User: Here is the target, from the histone-lysine N-methyltransferase SETMAR: MRHMFYFFTAPIAPEKRLLLSVNSTALNINLNSWHNGGCPICFFVIQYRPNRQQEWTLVSNNVIPEQNNITITDLSPGSWYSLLITARNDAGSTDAEYKFATLTLSGGNLLLFI

And here is the starting antibody Fv: VH: DVQLQESGPSLVKPSQTLSLTCSVTGDSITSDFWSWIRKFPGNRLEYMGYVMSSGRTKYNPSLKSRISITRDTSKNQYYLDLNSVTTEDTATYYCANRHPFYWGQGTLVTVSA VL: DIVLTQSPATLSVTPGNSVSLSCRASQSVSTLLHWYQQKSHESPRLLIKYASSRSSGIPSRFRGRGRGTRFRLSINSVETEDFGMYFCQQSFDDPFTFGGGTKLEIK

Here is the predicted structure of the unmutated complex.
């Protein structure tokens, strides 16, 4: 019997290039890049911090997949950040951490730094 | 701001169903996760379960099939039903959202013959 | 179930001194660990969400840190209003669970 049980997994984190798009002051997060693991994602928890700080900033208390994209604004140009995303479905939770840098105001191409 | 208010009986007899209502103001119950939490004598807290924005529920396995959490979106209320109670279900019951947790004031429910 | 173990069970402290409360999870909860204060006859009050983010209106003397399985809540220069119960809670995996609590009391 080929369909007696489906083994669902926790959500699967995407590669950074599919997830993130930056400019000098903002980060766009493509929530659709997450693979749901065989069952719908219920919500995301999105936190970020400048590399030199210990405390995380929470983007929103309730981020759901139907929002498709989340934009973080008011970032410092030419600066490194860490991004932590936790995605939850009925099979479990997955956290993934990404590092990114905003572009400089002079147009310096730091977007290629990971 | 979100405000939550519990209502229901303060005394329930063993083997009966404990039924509580949470009235929510300041947010729609379809836009968040809404939960029931109880505190036993002796300061032990138990997360009983929650109803998601989709209407699906998650229950603490320790309560198994005794618990039901439902909602009425037209009244902006959600409900706890706990079946077949015993004196061990005596606790202060709180409604709360999932994150950040806004808590109701709590209602003490005593299960006694 | 993820078990949260809080230590110590009771802390006796003179106002003005600093304390640190511990919460250890039986498995990783990432940063989805929250801290509450509960005074007698009151509802729990959210202090710290997501390991380190203070809730609105919480004084800066409250600081949280940690990720994974080990978390701490620090209270610098304890004030008399800070006495009461402190609980940690995880929201990483179902069922969500609370720690057993730490009672902060006057020495």
């Amino acid at each position: 019997m080929r369909h007696m049980f489906y083994f669902f997994t926790a959500p699967i984190a995407p590669e950074k290039r599919l997830l993130l798009s930056v400019n000098s002051t903002a980060l766009n997060i493509n929530l659709n890049s997450w693979h749901n693991g065989g069952c719908p994602i219920c919500f995301f928890v999105i936190q970020y911090r400048p590399n030199r700080q210990q405390e995380w900033t929470l983007v929103s208390n309730n981020v759901i997949p139907e929002q498709n994209n989340i934009t973080i604004t008011d970032l410092s140009p030419g600066s490194w950040y860490s991004l932590l995303i936790t995605a939850r479905n009925d099979a479990g939770s997955t956290d993934a951490e990404y590092k990114f840098a905003t572009l400089t105001l002079s147009g310096g191409n730091l977007l290629l730094f990971i | 701001d979100v405000q939550l208010q519990e209502s229901g009986p303060s005394l329930v007899k063993p083997s009966q169903t404990l039924s509580l209502t949470c009235s929510v103001t300041g947010d729609s119950i379809t836009s968040d996760f809404w939960s029931w939490i109880r505190k036993f004598p002796g300061n032990r807290l138990e997360y009983m379960g929650y109803v998601m924005s989709s209407g699906r529920t998650k229950y603490n396995p320790s309560l198994k099939s005794r618990i039901s959490i439902t909602r009425d979106t037209s009244k902006n209320q959600y409900y706890l039903d706990l079946n077949s109670v015993t004196t061990e279900d005596t606790a202060t019951y709180y409604c709360a959202n999932r994150h950040p947790f806004y808590w109701g004031q709590g209602t003490l429910v005593t299960v006694s013959a | 179930d993820i078990v949260l173990t809080q230590s110590p069970a009771t802390l006796s402290v003179t106002p003005g001194n600093s304390v640190s409360l511990s919460c250890r999870a039986s498995q990783s909860v990432s940063t989805l660990l929250h801290w509450y204060q509960q005074k007698s006859h009151e509802s729990p009050r959210l202090l710290i969400k997501y390991a380190s983010s203070r809730s609105s209106g919480i004084p800066s003397r409250f600081r949280g840190r940690g990720r994974g399985t080990r978390f701490r809540l620090s209270i610098n220069s304890v004030e008399t209003e800070d006495f009461g119960m402190y609980f940690c809670q995880q929201s990483f995996d179902d069922p969500f669970t609370f720690g057993g609590g730490t009672k902060l009391e006057i020495k």

Where do they meet?

Expert: Mostly on the target's strands, where Phe43, Val45, Leu58 and Leu84 offer hydrophobic surface beside Gln47, Thr86, Arg88, Ser93 and Asp95. Target loops add Glu55, Trp56, Asn61, Asn62 and Asp90. Numbering runs sequentially along each chain. Every structure and outcome here is computed, and none is measured.

User: The first trial is light-chain Ser30Asn. The serine hydrogen-bonds to target Asp95. How does it rank against the parent, the best design so far?

Expert: Far below, by prediction. No reliable pose emerges, so the contacts cannot explain why this modest enlargement costs so much.

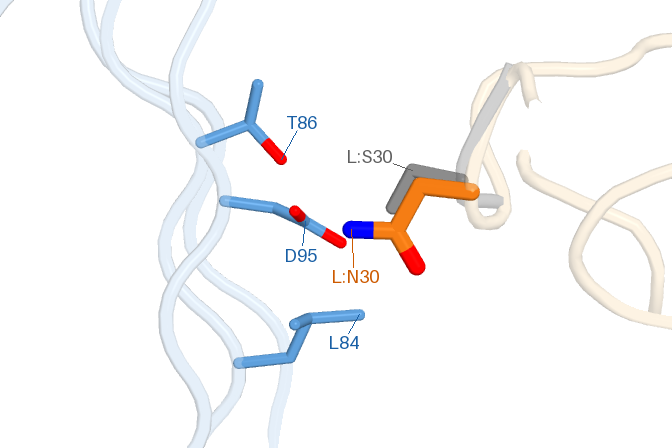
Light-chain Ser30Asn overlaid on the parent's pose near Leu84, Thr86 and Asp95, with the old side chain gray, the new orange and target residues blue. Dashes in these pictures mark polar contacts in a single prediction; a bond that most other predictions lack is treated as absent in the text.

User: Next come light-chain Ser52Thr and Asp93Glu. Ser52 touches target Glu55 and bonds to Trp56's backbone, while Asp93 pairs with target Arg88. Stronger or weaker?

Expert: Neither: predicted binding is about on par, and the parent stays. Thr52 keeps only the Glu55 contact, and Glu93 merely grazes Arg88. Light-chain Asp94 now rests against that arginine, perhaps compensating.

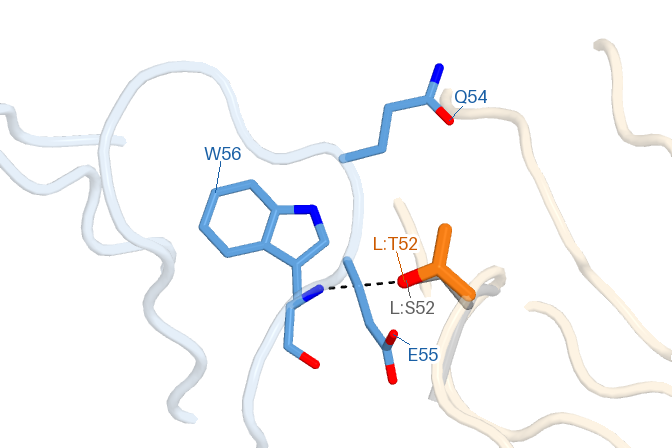
Light-chain Ser52Thr with target Gln54, Glu55 and Trp56.

User: Heavy-chain Lys58Arg changes a residue near target Asp90 and Arg88, and light-chain Leu32Tyr one lying against target Val45 and Thr86. Does the variant retain, exceed or fall short of the parent's binding?

Expert: It is predicted to fall far short, with no dependable pose. Tyrosine may crowd the strands, or arginine may worsen repulsion from Arg88.

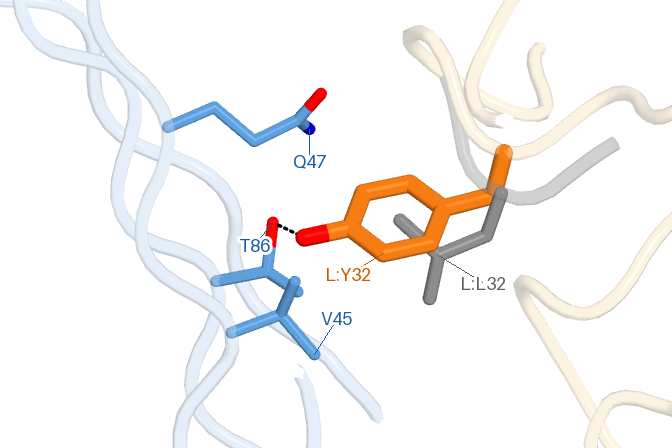
Light-chain Leu32Tyr with target Val45, Gln47 and Thr86.

User: Heavy-chain Arg56 forms a salt bridge with target Asp90. Light-chain Phe92 touches target Thr86 and Ser93, with backbone bonds to Arg88 and Ser93. Where does Arg56Ile with Phe92Leu rank?

Expert: Far below the parent in the predictions, and its placement is uncertain. Isoleucine cannot form the salt bridge, though the lost ring could also matter.

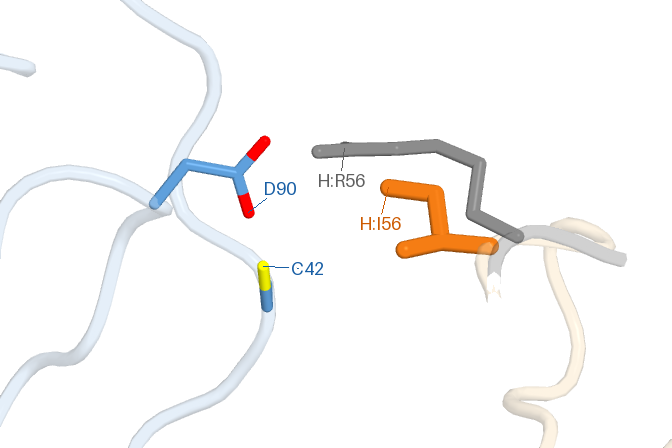
Heavy-chain Arg56Ile overlaid on the parent's pose near target Cys42 and Asp90.

User: Light-chain Thr31 hydrogen-bonds to target Gln47 and touches Leu84. Is Thr31Phe stronger or weaker?

Expert: Much weaker, as modelled, with no settled pose. Phenylalanine lacks the hydroxyl and probably needs more room than this spot allows.

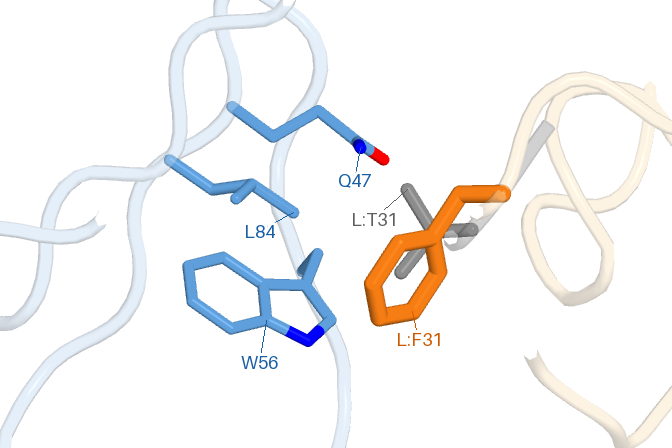
Light-chain Thr31Phe with target Gln47, Trp56 and Leu84.

User: Now light-chain Ser30Val and Thr31Ser, at those Asp95 and Gln47 contacts, join heavy-chain Asp32Asn, where the aspartate grazes target Asn62. Is binding retained?

Expert: It falls far short in the predictions, without a trustworthy pose. Position 30 loses its hydroxyl and position 31 its methyl, but no single mutation can be blamed.

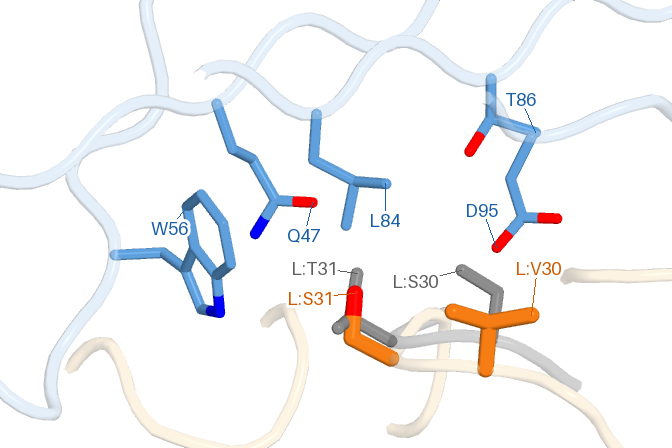
Light-chain Thr31Ser and Ser30Val overlaid on the parent's pose near target Gln47, Leu84 and Asp95.

User: How does heavy-chain Phe33Tyr with light-chain Thr31Ala and Asp94Tyr rank? The old residues meet target Phe43, Gln47 and Arg88, respectively.

Expert: Far below the parent, computationally, and the pose is unresolved. Giving up both Thr31's hydrogen bond and Asp94's salt bridge is a plausible cause.

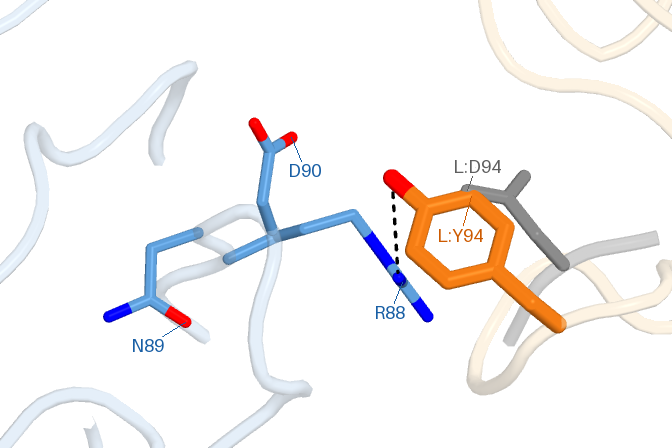
Light-chain Asp94Tyr with target Arg88, Asn89 and Asp90.

User: Heavy-chain Arg56Phe and light-chain Thr31Val alter the partners of target Asp90 and Gln47. Stronger or weaker?

Expert: Predicted to be much weaker, with no clear placement. Valine mimics threonine's shape, but neither new side chain can hydrogen-bond, which may explain the drop.

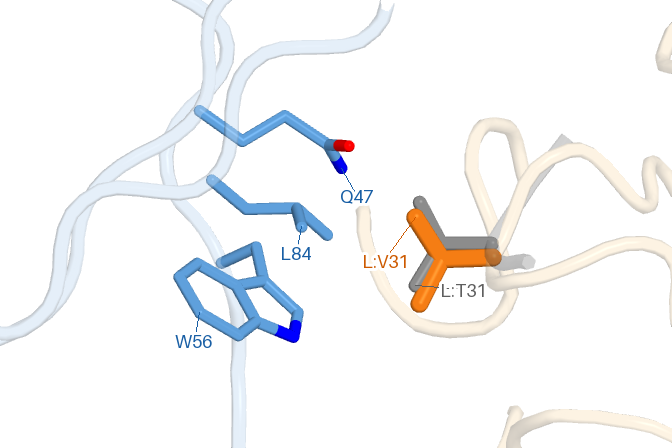
Light-chain Thr31Val overlaid on the parent's pose near target Gln47, Trp56 and Leu84.

User: What about heavy-chain Arg56Gln, facing target Asp90, with light-chain Phe92Val, facing Thr86 and Ser93? Does that match the parent?

Expert: Expected binding falls far short, and the pose is unreliable. Glutamine is polar but uncharged, and valine covers less surface than a ring. Either could be responsible.

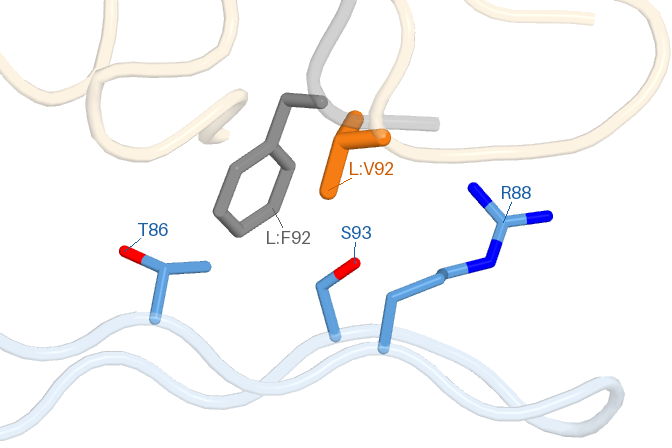
Light-chain Phe92Val with target Thr86, Arg88 and Ser93.

User: Rank heavy-chain Phe33Gly with light-chain Leu32Val and Phe92Asp. The originals lie against target Phe43, Val45 and Thr86, respectively.

Expert: The prediction puts it far below the parent, with no credible pose. All these mutations remove hydrophobic bulk, probably leaving the strands poorly covered.

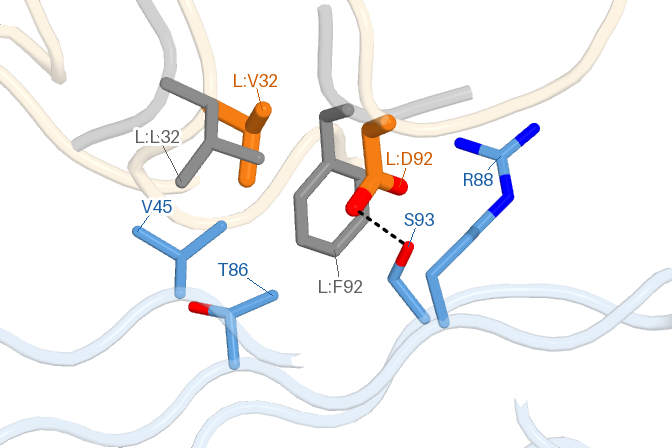
Light-chain Phe92Asp and Leu32Val with target Val45, Thr86, Arg88 and Ser93.

User: Light-chain Tyr50 spans target Val45, Gln47 and Leu58. Is Tyr50Ala stronger or weaker?

Expert: Far weaker, by prediction, and no pose holds up. As a lone mutation, it suggests that the ring supplies important packing that a methyl cannot replace.

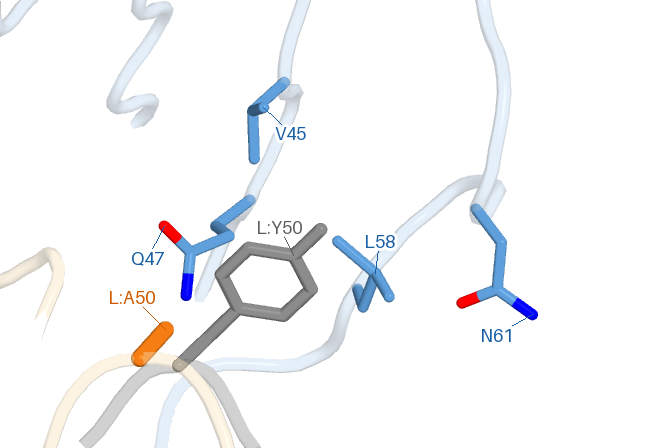
Light-chain Tyr50Ala overlaid on the parent's pose near target Val45, Gln47, Leu58 and Asn61.

User: Heavy-chain Arg56Trp and Arg98Thr replace arginines touching target Asp90 and Phe43, respectively. Do they retain or exceed the parent's binding?

Expert: Modelled binding falls far short, with the pose in doubt. Every Arg56 replacement has fared badly, hinting that its charge matters, but each has come with another mutation.

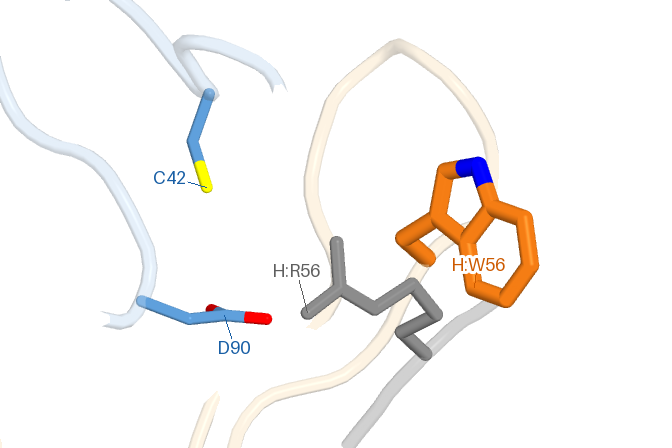
Heavy-chain Arg56Trp with target Cys42 and Asp90.

User: Where does light-chain Arg54Gly with Phe92Ala rank? Arg54 pairs with target Glu55, and Phe92 covers Thr86 and Ser93.

Expert: Below the parent, though the predicted drop is less severe. The pose is uncertain, and losing either the salt bridge or the ring could account for the decline.

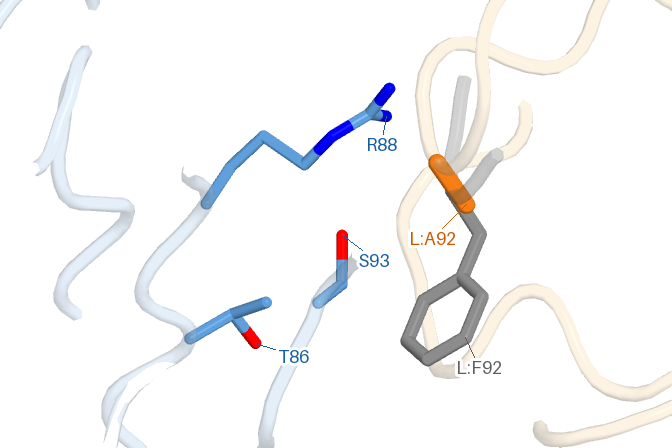
Light-chain Phe92Ala with target Thr86, Arg88 and Ser93.

User: Light-chain Ser52Thr, beside target Glu55 and Trp56, now accompanies Phe92His, beside Thr86 and Ser93. Stronger or weaker?

Expert: Stronger in the predictions, so this becomes the parent. Thr52 keeps the serine's contacts this time. His92 preserves the backbone bonds and trades the Thr86 contact for a hydrogen bond to target Asp95. A polar ring plausibly suits that acidic neighbor, although neither mutation is tested alone.

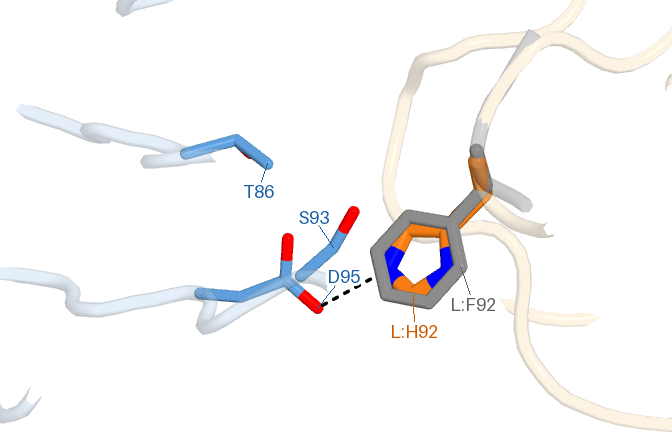
Light-chain Phe92His with target Thr86, Ser93 and Asp95.

User: Next are heavy-chain Asp32Glu and His99Thr with light-chain Ser30Asn. In this parent, Asp32 has no steady contact, His99 grazes target Asn61, and Ser30 only brushes Leu84, Thr86 and Asp95. Is binding retained, exceeded or reduced?

Expert: Predicted binding exceeds the parent's, and all three carry forward. The longer Glu32 hydrogen-bonds to target Asn62, Thr99 bonds to Asn61, and Asn30 settles against Leu84 and Asp95. Elsewhere, heavy-chain Phe101 meets target Leu58, while light-chain Tyr50 and Ser53 bond to Asn61 and Glu55.

Ser30Asn alone fares badly on the starting design, so context seems to matter. With His92 bonding to Asp95, the serine may be dispensable, or the heavy-chain gains may mask a cost.

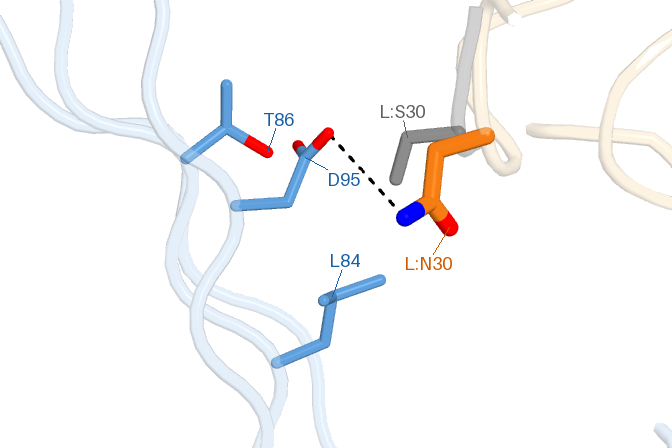
Light-chain Ser30Asn with target Leu84, Thr86 and Asp95.

User: Light-chain Phe96 only skims target Arg88. How does Phe96Ile rank?

Expert: Above the parent, by prediction, making it the new parent. Ile96 has no steady target contact. However, heavy-chain Thr99 now nestles against target Asn61, and heavy-chain Arg98 bonds to Asn62, while also nearing the like-charged Arg88. The benefit is probably indirect, with the smaller side chain letting neighboring loops resettle.

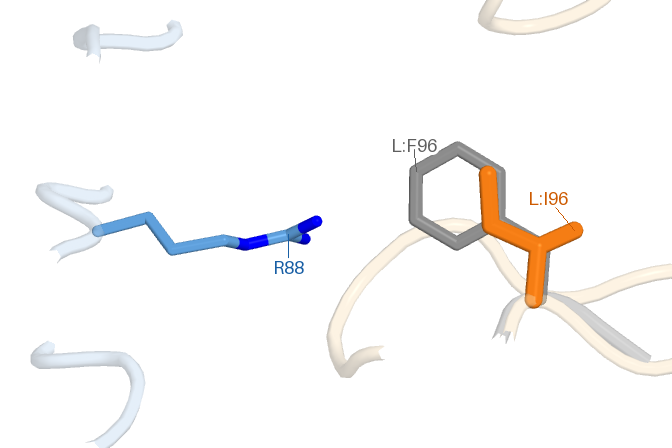
Light-chain Phe96Ile with target Arg88.

User: Light-chain Asp93 now hydrogen-bonds to target Ser93, and Asp94 pairs with Arg88. Is Asp93Ser with Asp94Ile stronger or weaker?

Expert: Much weaker, as computed, with no reliable pose. Removing both acids probably leaves Arg88 without a charge partner.

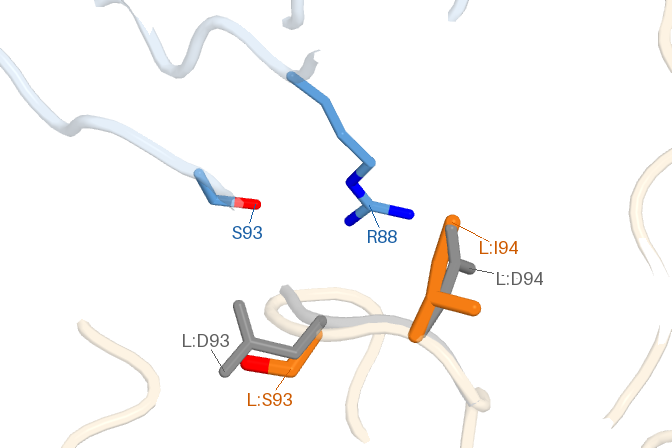
Light-chain Asp94Ile and Asp93Ser overlaid on the parent's pose near target Arg88 and Ser93.

User: Heavy-chain Met52Leu joins light-chain Asn30Lys and Asp93Thr. Met52 touches target Cys42, Asn30 touches Leu84 and Asp95, and Asp93 bonds to Ser93. Does the variant retain the parent's binding?

Expert: It is predicted to fall far short. Leu52 keeps Cys42, but Lys30 touches only Asp95, without a salt bridge, and Thr93 loses the Ser93 bond and just grazes Arg88. Light-chain Thr31 and Asp94 also lose their packing against Leu84 and Arg88, suggesting a wider loosening of the light chain's fit.

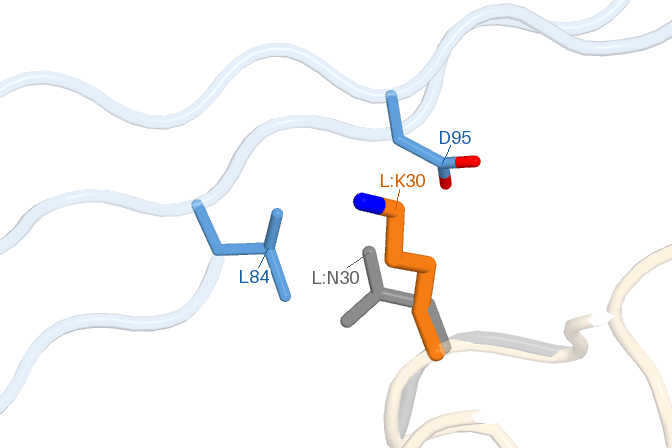
Light-chain Asn30Lys with target Leu84 and Asp95.

User: Which design is best overall?

Expert: The one carrying heavy-chain Asp32Glu and His99Thr with light-chain Ser30Asn, Ser52Thr, Phe92His and Phe96Ile. It is predicted to bind far better than the start, with a confidently modelled interface.

Its sequence is: VH: DVQLQESGPSLVKPSQTLSLTCSVTGDSITSEFWSWIRKFPGNRLEYMGYVMSSGRTKYNPSLKSRISITRDTSKNQYYLDLNSVTTEDTATYYCANRTPFYWGQGTLVTVSA VL: DIVLTQSPATLSVTPGNSVSLSCRASQSVNTLLHWYQQKSHESPRLLIKYATSRSSGIPSRFRGRGRGTRFRLSINSVETEDFGMYFCQQSHDDPITFGGGTKLEIK

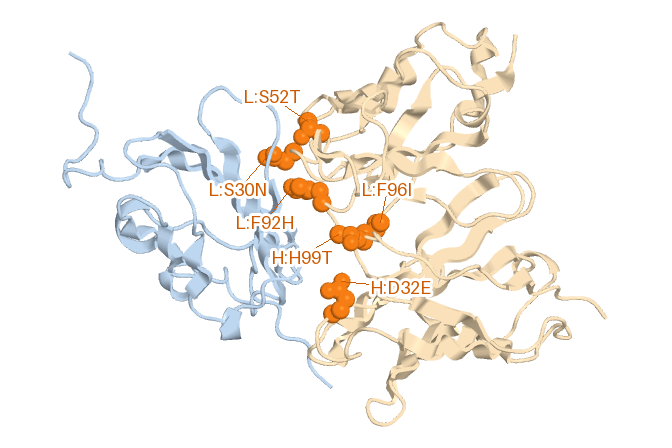
The final complex, with the target pale blue, the binder pale orange and side chains that differ from the start as orange spheres.

User: What does this target want from a binder?

Expert: The predictions favor hydrophobic cover on its strands, with well-matched polar partners around it. The clearest single-mutation evidence supports light-chain Tyr50 across target Val45, Gln47 and Leu58, a small residue like light-chain Thr31 at Gln47, and isoleucine over phenylalanine at light-chain 96.

Combined mutations give less certain support to heavy-chain Phe33 and Arg98 on target Phe43, and to light-chain Leu32 on Thr86. They also favor complementary charges, with heavy-chain Arg56 and Lys58 at target Asp90 and light-chain Asp94 at Arg88. Hydrogen bonds complete the fit: light-chain His92 to target Asp95, light-chain Asp93 to Ser93, and heavy-chain Glu32 and Thr99 to Asn62 and Asn61.

The predictions argue against adding bulk at light-chain 31, stripping the ring from light-chain 50, or neutralizing the partners of Asp90 and Arg88. Light-chain 30 appears to depend on its surroundings, so a substitution there needs judging afresh in each parent.